Target, a C-type lectin domain-containing protein from unclassified Betaproteobacteria (possibly a single domain of it): MKILLFLFSFMFSTVTLANNQKPVGNFGWFGVGDATQISETKIYWVGEFSGTFFSADENHPLHNASVRCPASMELDLANNVQNADGYCMLRDLDGHKSSIEWAGSGSIGDMSGGWTWVSGEGPYADLVGQSGGVFRGVTITNWEDGMATGVAYWNWNQ

Starting binder, an 89-residue minibinder: MTLEQMLNFFYVFLLRLDPDDPEFREEANELYKKLYEKYQAPMEKLVEDADDDDDLDYEEYIEGSIEIYKEIGDDFKDFRKEYKERKAQ

Structure prediction before any mutation:
């Protein structure tokens, strides 16, 4: 009886995590990278966005997760178009690691796209290969020396 | 992001400019307090304006918060520029 109740409770918790909605929240980031001028109107950038994810649901396991996103971008200055793609490596407060891949496009400094789970430990293991949703990435401040700060909103329109 | 999250992020980044100067730290603390007071009411008004009866207009909230975040970023950028100009002299 006690063993059965424990297993049921454990399975119920696992089912709840597997059936939870996609994370809704924001990722505040700091970007550092190297820009190469390809032509008068084309820039290629390679770098990394780093920061913290803040979930709208404070009980979500990714709330306060550390996030590191290696990325590359192509900037078309003539048409004000940005295309970017990369990954994000996440570590939650319990130490569970996961990763996603993403791609986006839009105007320079304001792009949107989709993302997919690539790997995951613990509560994220069953999500691997699934689409995670949409994001919108906004550059807030460009600093000297090619650094930037910004925010990415995750699943904000779903 | 909350107003504190926005300010804390820029404040920590700003301190990297001169981490061992206590006078700079005091100036950065004064800037933080000044900007918190400046943006508290705009953030509260944004939430109020985006809350249309039963439901928050999420798109309006996001757009408004981005604009406030950009204004905060500009204030930190202006302060950083002024500090660097003073130190260059």

The site lay mainly on the target's strands. Binder helix 1 laid F9, F10 and F13 across a patch that included target W29, F30, W143 and T149. Helix 3 ran past target Y153, V138 and I140 toward W143, with salt bridges from binder E63 to target R136 and binder R80 to target E144. All structures and outcomes here were computed, and none was confirmed by experiment. Each design was made from, and compared with, the best one up to that point, called the baseline.

The first design combined F9V in helix 1 with I62L in helix 3, and its complex was predicted to form about as readily as the starting one. The small valine gave up the ring's contacts with target W29 and F30, kept T149 and picked up G28. Binder L62 stayed against target Y153 and also reached W156. These exchanges may have balanced out, and the baseline stayed as it was.

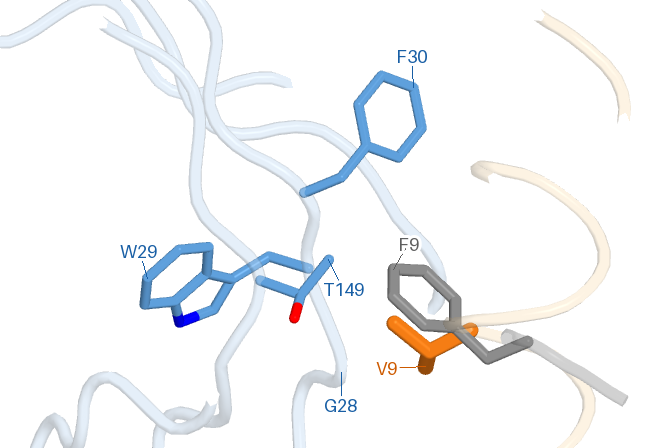
F9V beside target G28, W29, F30 and T149, with the old side chain gray, the new one orange and the target's residues blue. In every panel, a dashed line is a polar contact in that particular model; some don't hold up in repeat predictions, and the text doesn't count them.

The predicted affinity of the E59D, Y69Q design, with both changes in helix 3, stayed about level with the baseline. Binder D59 only grazed target W156. Glutamine at 69 kept the contact with target I140 and traded V151 for a hydrogen bond to Y153, while binder F10 and F13 lost some packing. The new bond may have offset those losses. Neither change was kept.

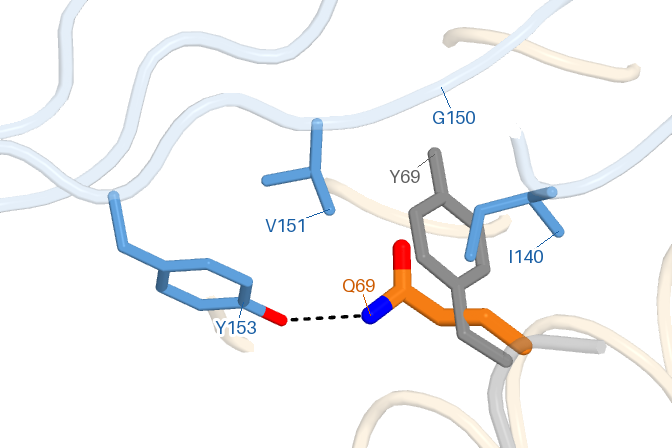
Y69Q with target I140, G150, V151 and Y153.

Our model suggested that E59L with I66V hindered recognition of the target. Binder L59 and I62 both gained contact with target W156, but valine at 66, a carbon shorter than isoleucine, held only target Y153 and let go of V138. Thinner packing in the middle of helix 3 was a plausible cost, though the two changes were never separated.

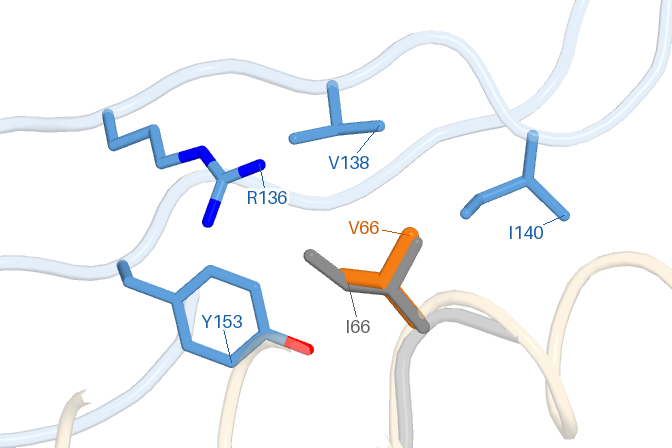
I66V among target R136, V138, I140 and Y153.

With F9Y, Y69I and K77D, the modelled complex seemed far more loosely bound. Binder Y9 lost target F30 but hydrogen-bonded to the backbone of W29 and G150, and binder I69 kept target I140 without V151. At the far end of helix 3, K77 had bonded to the target's N142 backbone and lain against W143. The short, acidic aspartate lost that bond and scarcely reached the ring, and binder F10 also left W143. Losses there could have outweighed the new bonds.

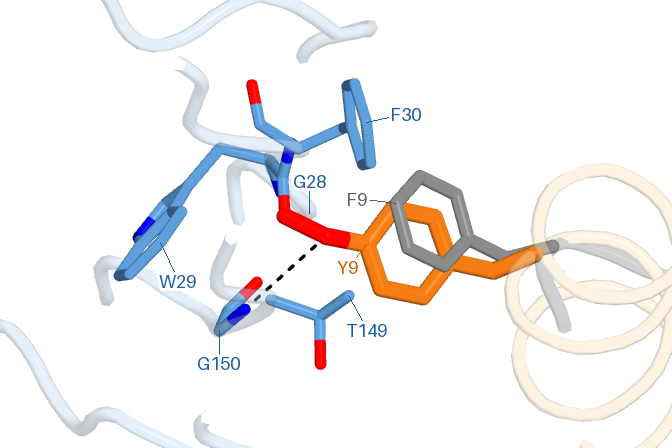
F9Y with target G28, W29, F30, T149 and G150.

When the binder took Y58E in helix 3, the complex was expected to form about as readily as before. The tyrosine had made no lasting contact, whereas glutamate met target W156 and N157 and bonded to the N157 backbone. Binder I62 reached target W156 too. These additions near the end of the target chain brought no evident benefit, and the change was dropped.

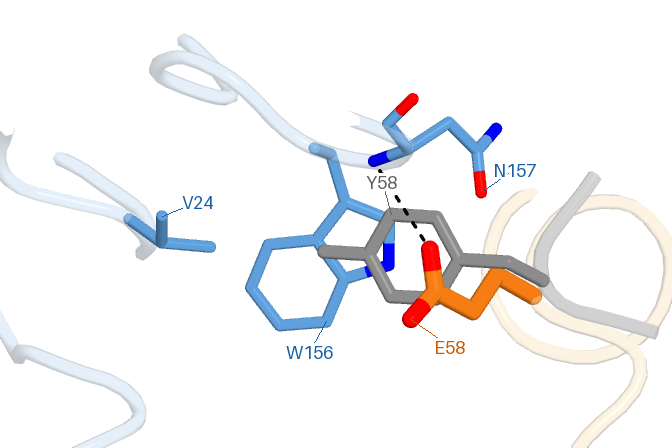
Y58E near target V24, W156 and N157.

The F9H design's computed affinity rose above the baseline. Histidine kept the phenylalanine's contacts with target W29 and T149, exchanged F30 for G28, and added a hydrogen bond to the W29 backbone. A compact ring with polar nitrogens probably suited a spot where strand backbone was available for bonding. Tyrosine had made that bond too, but alongside other changes that could have masked its value.

F9H became the baseline. In its model, binder Y58 lay along the target loop from N20 to P23, and binder F10 also touched target I140.

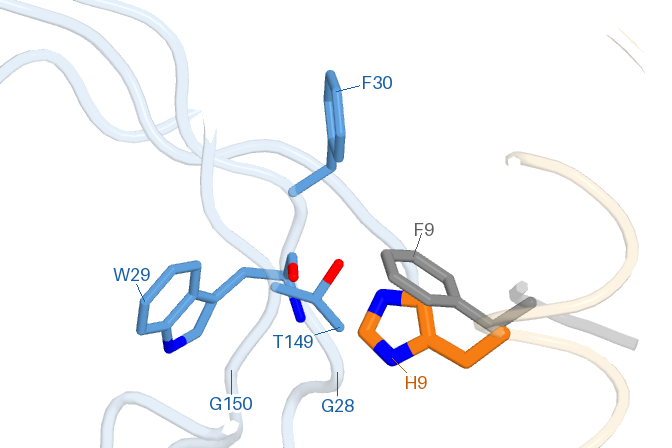
F9H beside target G28, W29, F30, T149 and G150.

The model indicated that F10L, Y58W and E63M together hindered recognition. Binder F10 had spanned target I140, T141, W143 and T149, and leucine retained only T149. Methionine at 63 lay against target R136 but, being uncharged, could not keep the salt bridge. Binder W58 reproduced the tyrosine's loop contacts, so the other two changes were the likelier causes. Contacts gained by binder F13, R16 and E59 did not compensate.

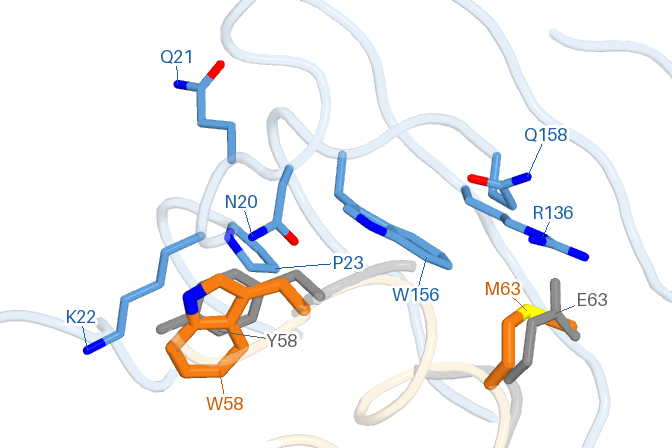
Y58W and E63M with target N20, Q21, K22, P23, R136, W156 and Q158.

With K70R and K77L in helix 3, the predicted complex seemed much more loosely bound. Arginine at 70 stayed on target I140 and added a hydrogen bond to the T139 backbone. Leucine at 77 still touched target W143, but had no amino group to bond with the N142 backbone. That bond had also disappeared with K77D, which cast suspicion on position 77.

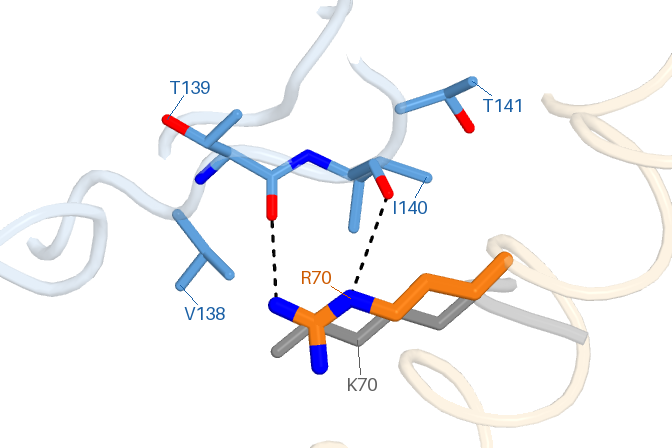
K70R next to target V138, T139, I140 and T141.

When the binder underwent Y69F and K70R, the complex was predicted to form far less readily. Removing the hydroxyl at 69 left the ring on target I140 and V151, and binder R70 again bonded to the target's T139 backbone. The only loss was indirect, as binder K77 came off target W143. The contacts did not clearly explain so large a drop.

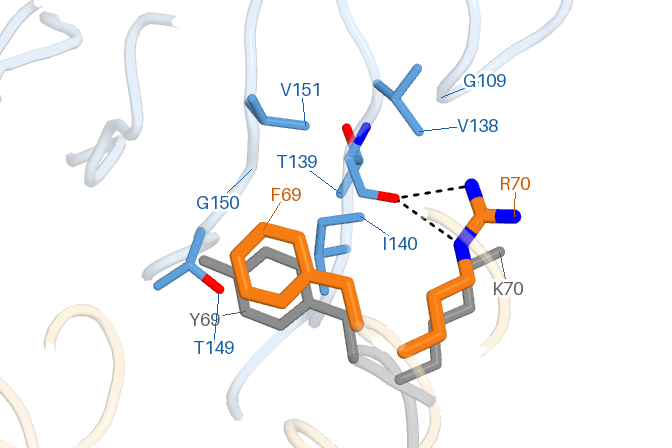
Y69F and K70R with target G109, T139, I140 and V151.

With K77L as the only change, the predicted affinity sank far below the baseline. Leucine fitted against target T141 and W143, yet the bond to the N142 backbone was gone. This change was thus sufficient for a large loss without K70R. Lysine probably suited the position because its long chain could lie on the tryptophan while its charged tip reached a backbone carbonyl.

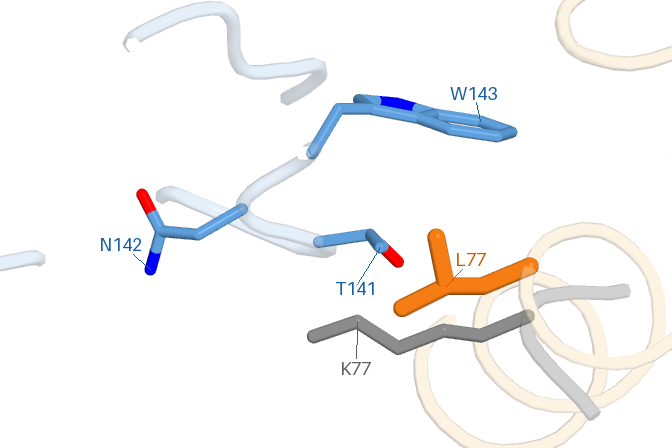
K77L beside target T141, N142 and W143.

Our model suggested that F10E, V12T and R80Y enhanced recognition of the target. Glutamate at 10 replaced broad aromatic packing with hydrogen bonds to target T141 and T149, whose hydroxyls were natural partners for a carboxylate. Binder T12 touched target F30, where valine had made no regular contact. Binder Y80 gave up the salt bridge to target E144 and settled against W143.

Helix 1 also gained contacts, with binder F13 on target T149, L14 on W143 and R16 on F30. No change could be credited separately, and all three passed into the new baseline.

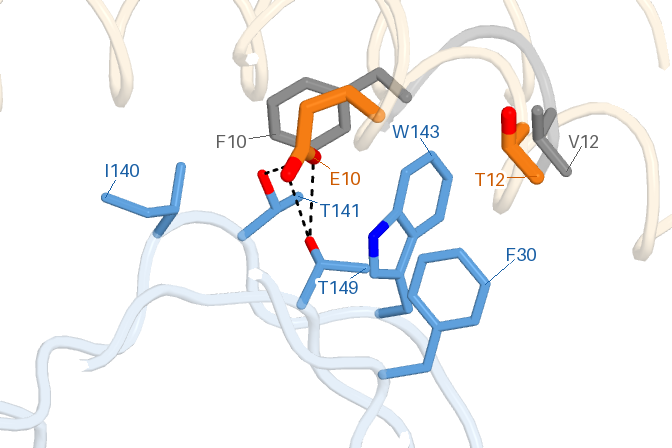
F10E and V12T with target F30, I140, T141, W143 and T149.

With L14R in helix 1, the complex seemed far more loosely bound in the prediction. Arginine still touched target W143, as leucine had, but the binder shifted on the target. Binder E10 lost its bond to target T141, and binder T12 left F30. A long, charged side chain apparently could not replace the compact hydrophobic one without unsettling the helix's placement.

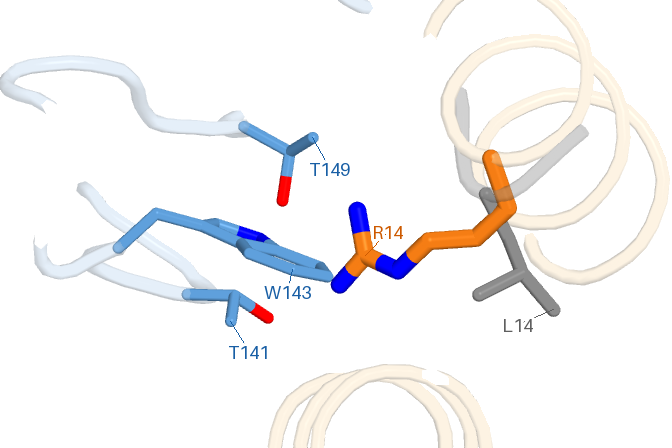
L14R near target T141, W143 and T149.

When the binder received Y69L, the complex was expected to form about as readily as the baseline's. Leucine kept target I140 and lost V151, much as glutamine had. Neither the aromatic ring nor the V151 contact appeared essential at this position. The baseline retained its tyrosine.

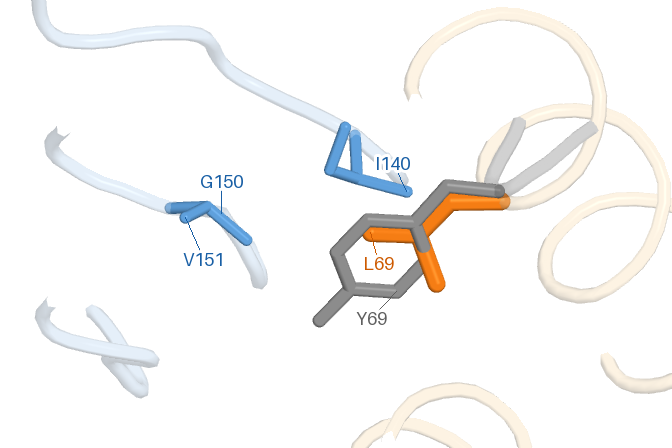
Y69L with target I140, G150 and V151.

The G73K design's modelled affinity fell far below the baseline. Glycine, on the inward-facing side of helix 3 toward the target, had only brushed target T141. Lysine contacted both I140 and T141, while binder Y69 lost target V151. Since Y69L had shed that contact harmlessly, the likelier explanation was crowding where the helix passed close to the strand.

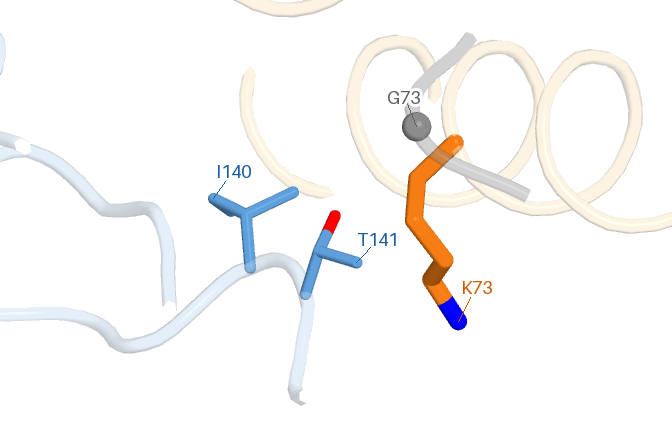
G73K against target I140 and T141.

The model suggested that Y58F, K70R and K77P strongly hindered recognition. Binder F58 lost the tyrosine's hold on target Q21 and K22, and binder R70 simply rested on target I140. Proline at 77 stayed near target T141 and W143 but could not bond to N142, and may also have strained helix 3. A new contact between binder F76 and target W143 did not make up the difference. The result matched the earlier replacements of K77, without isolating that change.

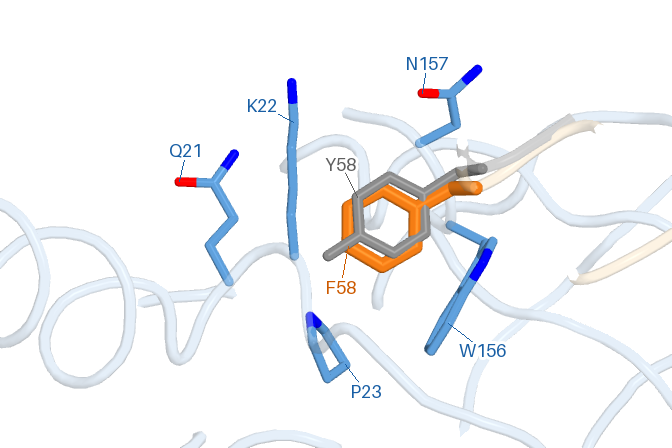
Y58F with target Q21, K22, P23, W156 and N157.

With I62F, S65F and K77P, the computed complex seemed far more loosely bound. The model could not place this binder reliably, so its new contacts were unknown. In the baseline, binder I62 had lain against target P23 and Y153, and binder S65 had only skimmed Y153. Two large rings might have crowded that spot, while proline again removed the lysine that bonded to target N142.

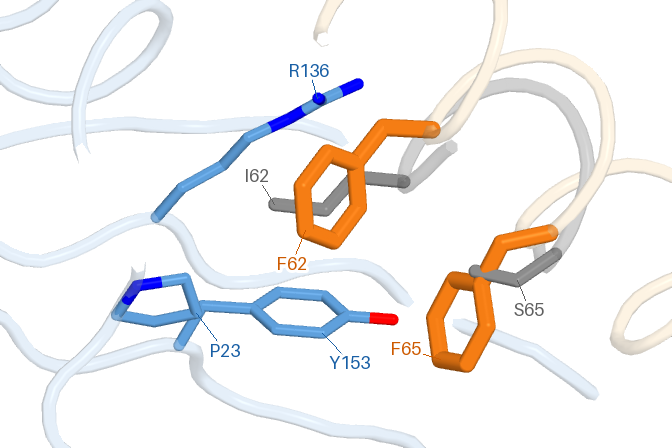
I62F and S65F near target P23, R136 and Y153, with the variant laid onto the earlier design's pose.

When the binder took Y58W alone, the complex was predicted to form about as readily as before. Tryptophan kept target Q21 and K22, reached P23, and was accompanied by a backbone hydrogen bond to N20. More contact with this loop brought no clear gain, and the change was not kept. This also supported the inference that F10L or E63M had caused the earlier loss.

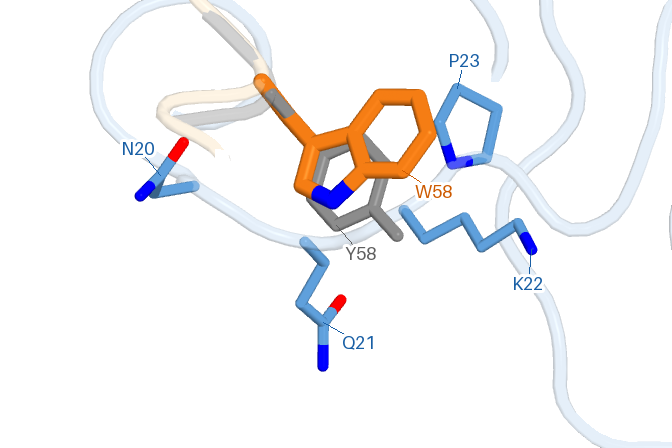
Y58W along target N20, Q21, K22 and P23.

Y69F and K70R were tried again, now alongside F10E, V12T and R80Y, and the design's predicted affinity rose above the baseline. Binder F69 kept target I140 and released V151. Binder R70 lay on target I140 and hydrogen-bonded to the backbone of both T139 and G109, a reach that suited its branched guanidinium group. Binder M6 joined the packing on target I140, while binder I66 left Y153.

The same pair had fared far worse before, when the G109 bond was absent and binder K77 lost target W143. Its value evidently depended on the surrounding sequence. Both changes were kept.

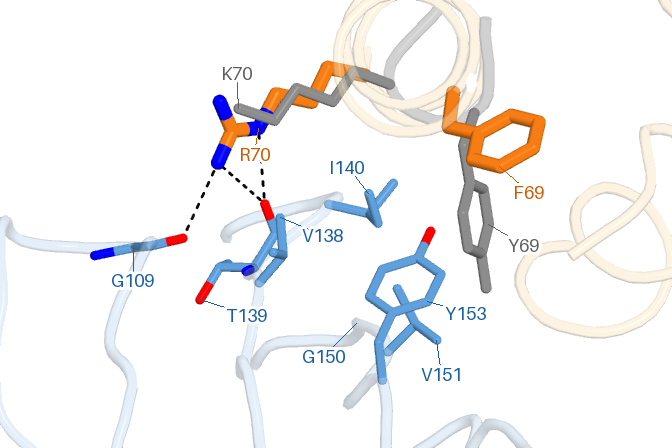
K70R and Y69F with target G109, V138, T139, I140, V151 and Y153.

This design was the best overall, with a confidently modelled interface and far better predicted binding than the start. It carried F9H, F10E, V12T, Y69F, K70R and R80Y, although Y80 no longer made a steady target contact.

Final binder: MTLEQMLNHEYTFLLRLDPDDPEFREEANELYKKLYEKYQAPMEKLVEDADDDDDLDYEEYIEGSIEIFREIGDDFKDFYKEYKERKAQ

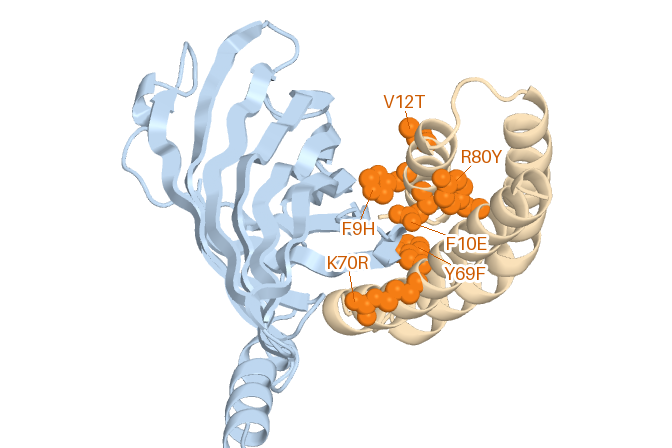
The whole final complex, with the target pale blue, the binder pale orange and the side chains that differ from the start as orange spheres.

The predictions favored hydrophobic packing around target F30, I140 and W143, combined with polar side chains that reached the target's backbone. On binder helix 1, that meant histidine at 9 for the target's W29 backbone, with F13, L14 and L17 against target W143. Glutamate at 10, bonding to target T141 and T149, and threonine at 12 were favored as part of a group with Y80.

On binder helix 3, the clearest preference was lysine at 77, bonded to target N142 and lying on W143. The models also favored leaving glycine at 73 and, less certainly, keeping isoleucine at 62 and 66 and the E63 salt bridge to target R136. Binder position 69 tolerated several side chains that touched target I140, and its phenylalanine paired well with R70 only in the later sequence. The predictions argued against replacing K77, adding bulk at 73 or putting arginine at 14, and gave little reward for extra contacts at binder position 58.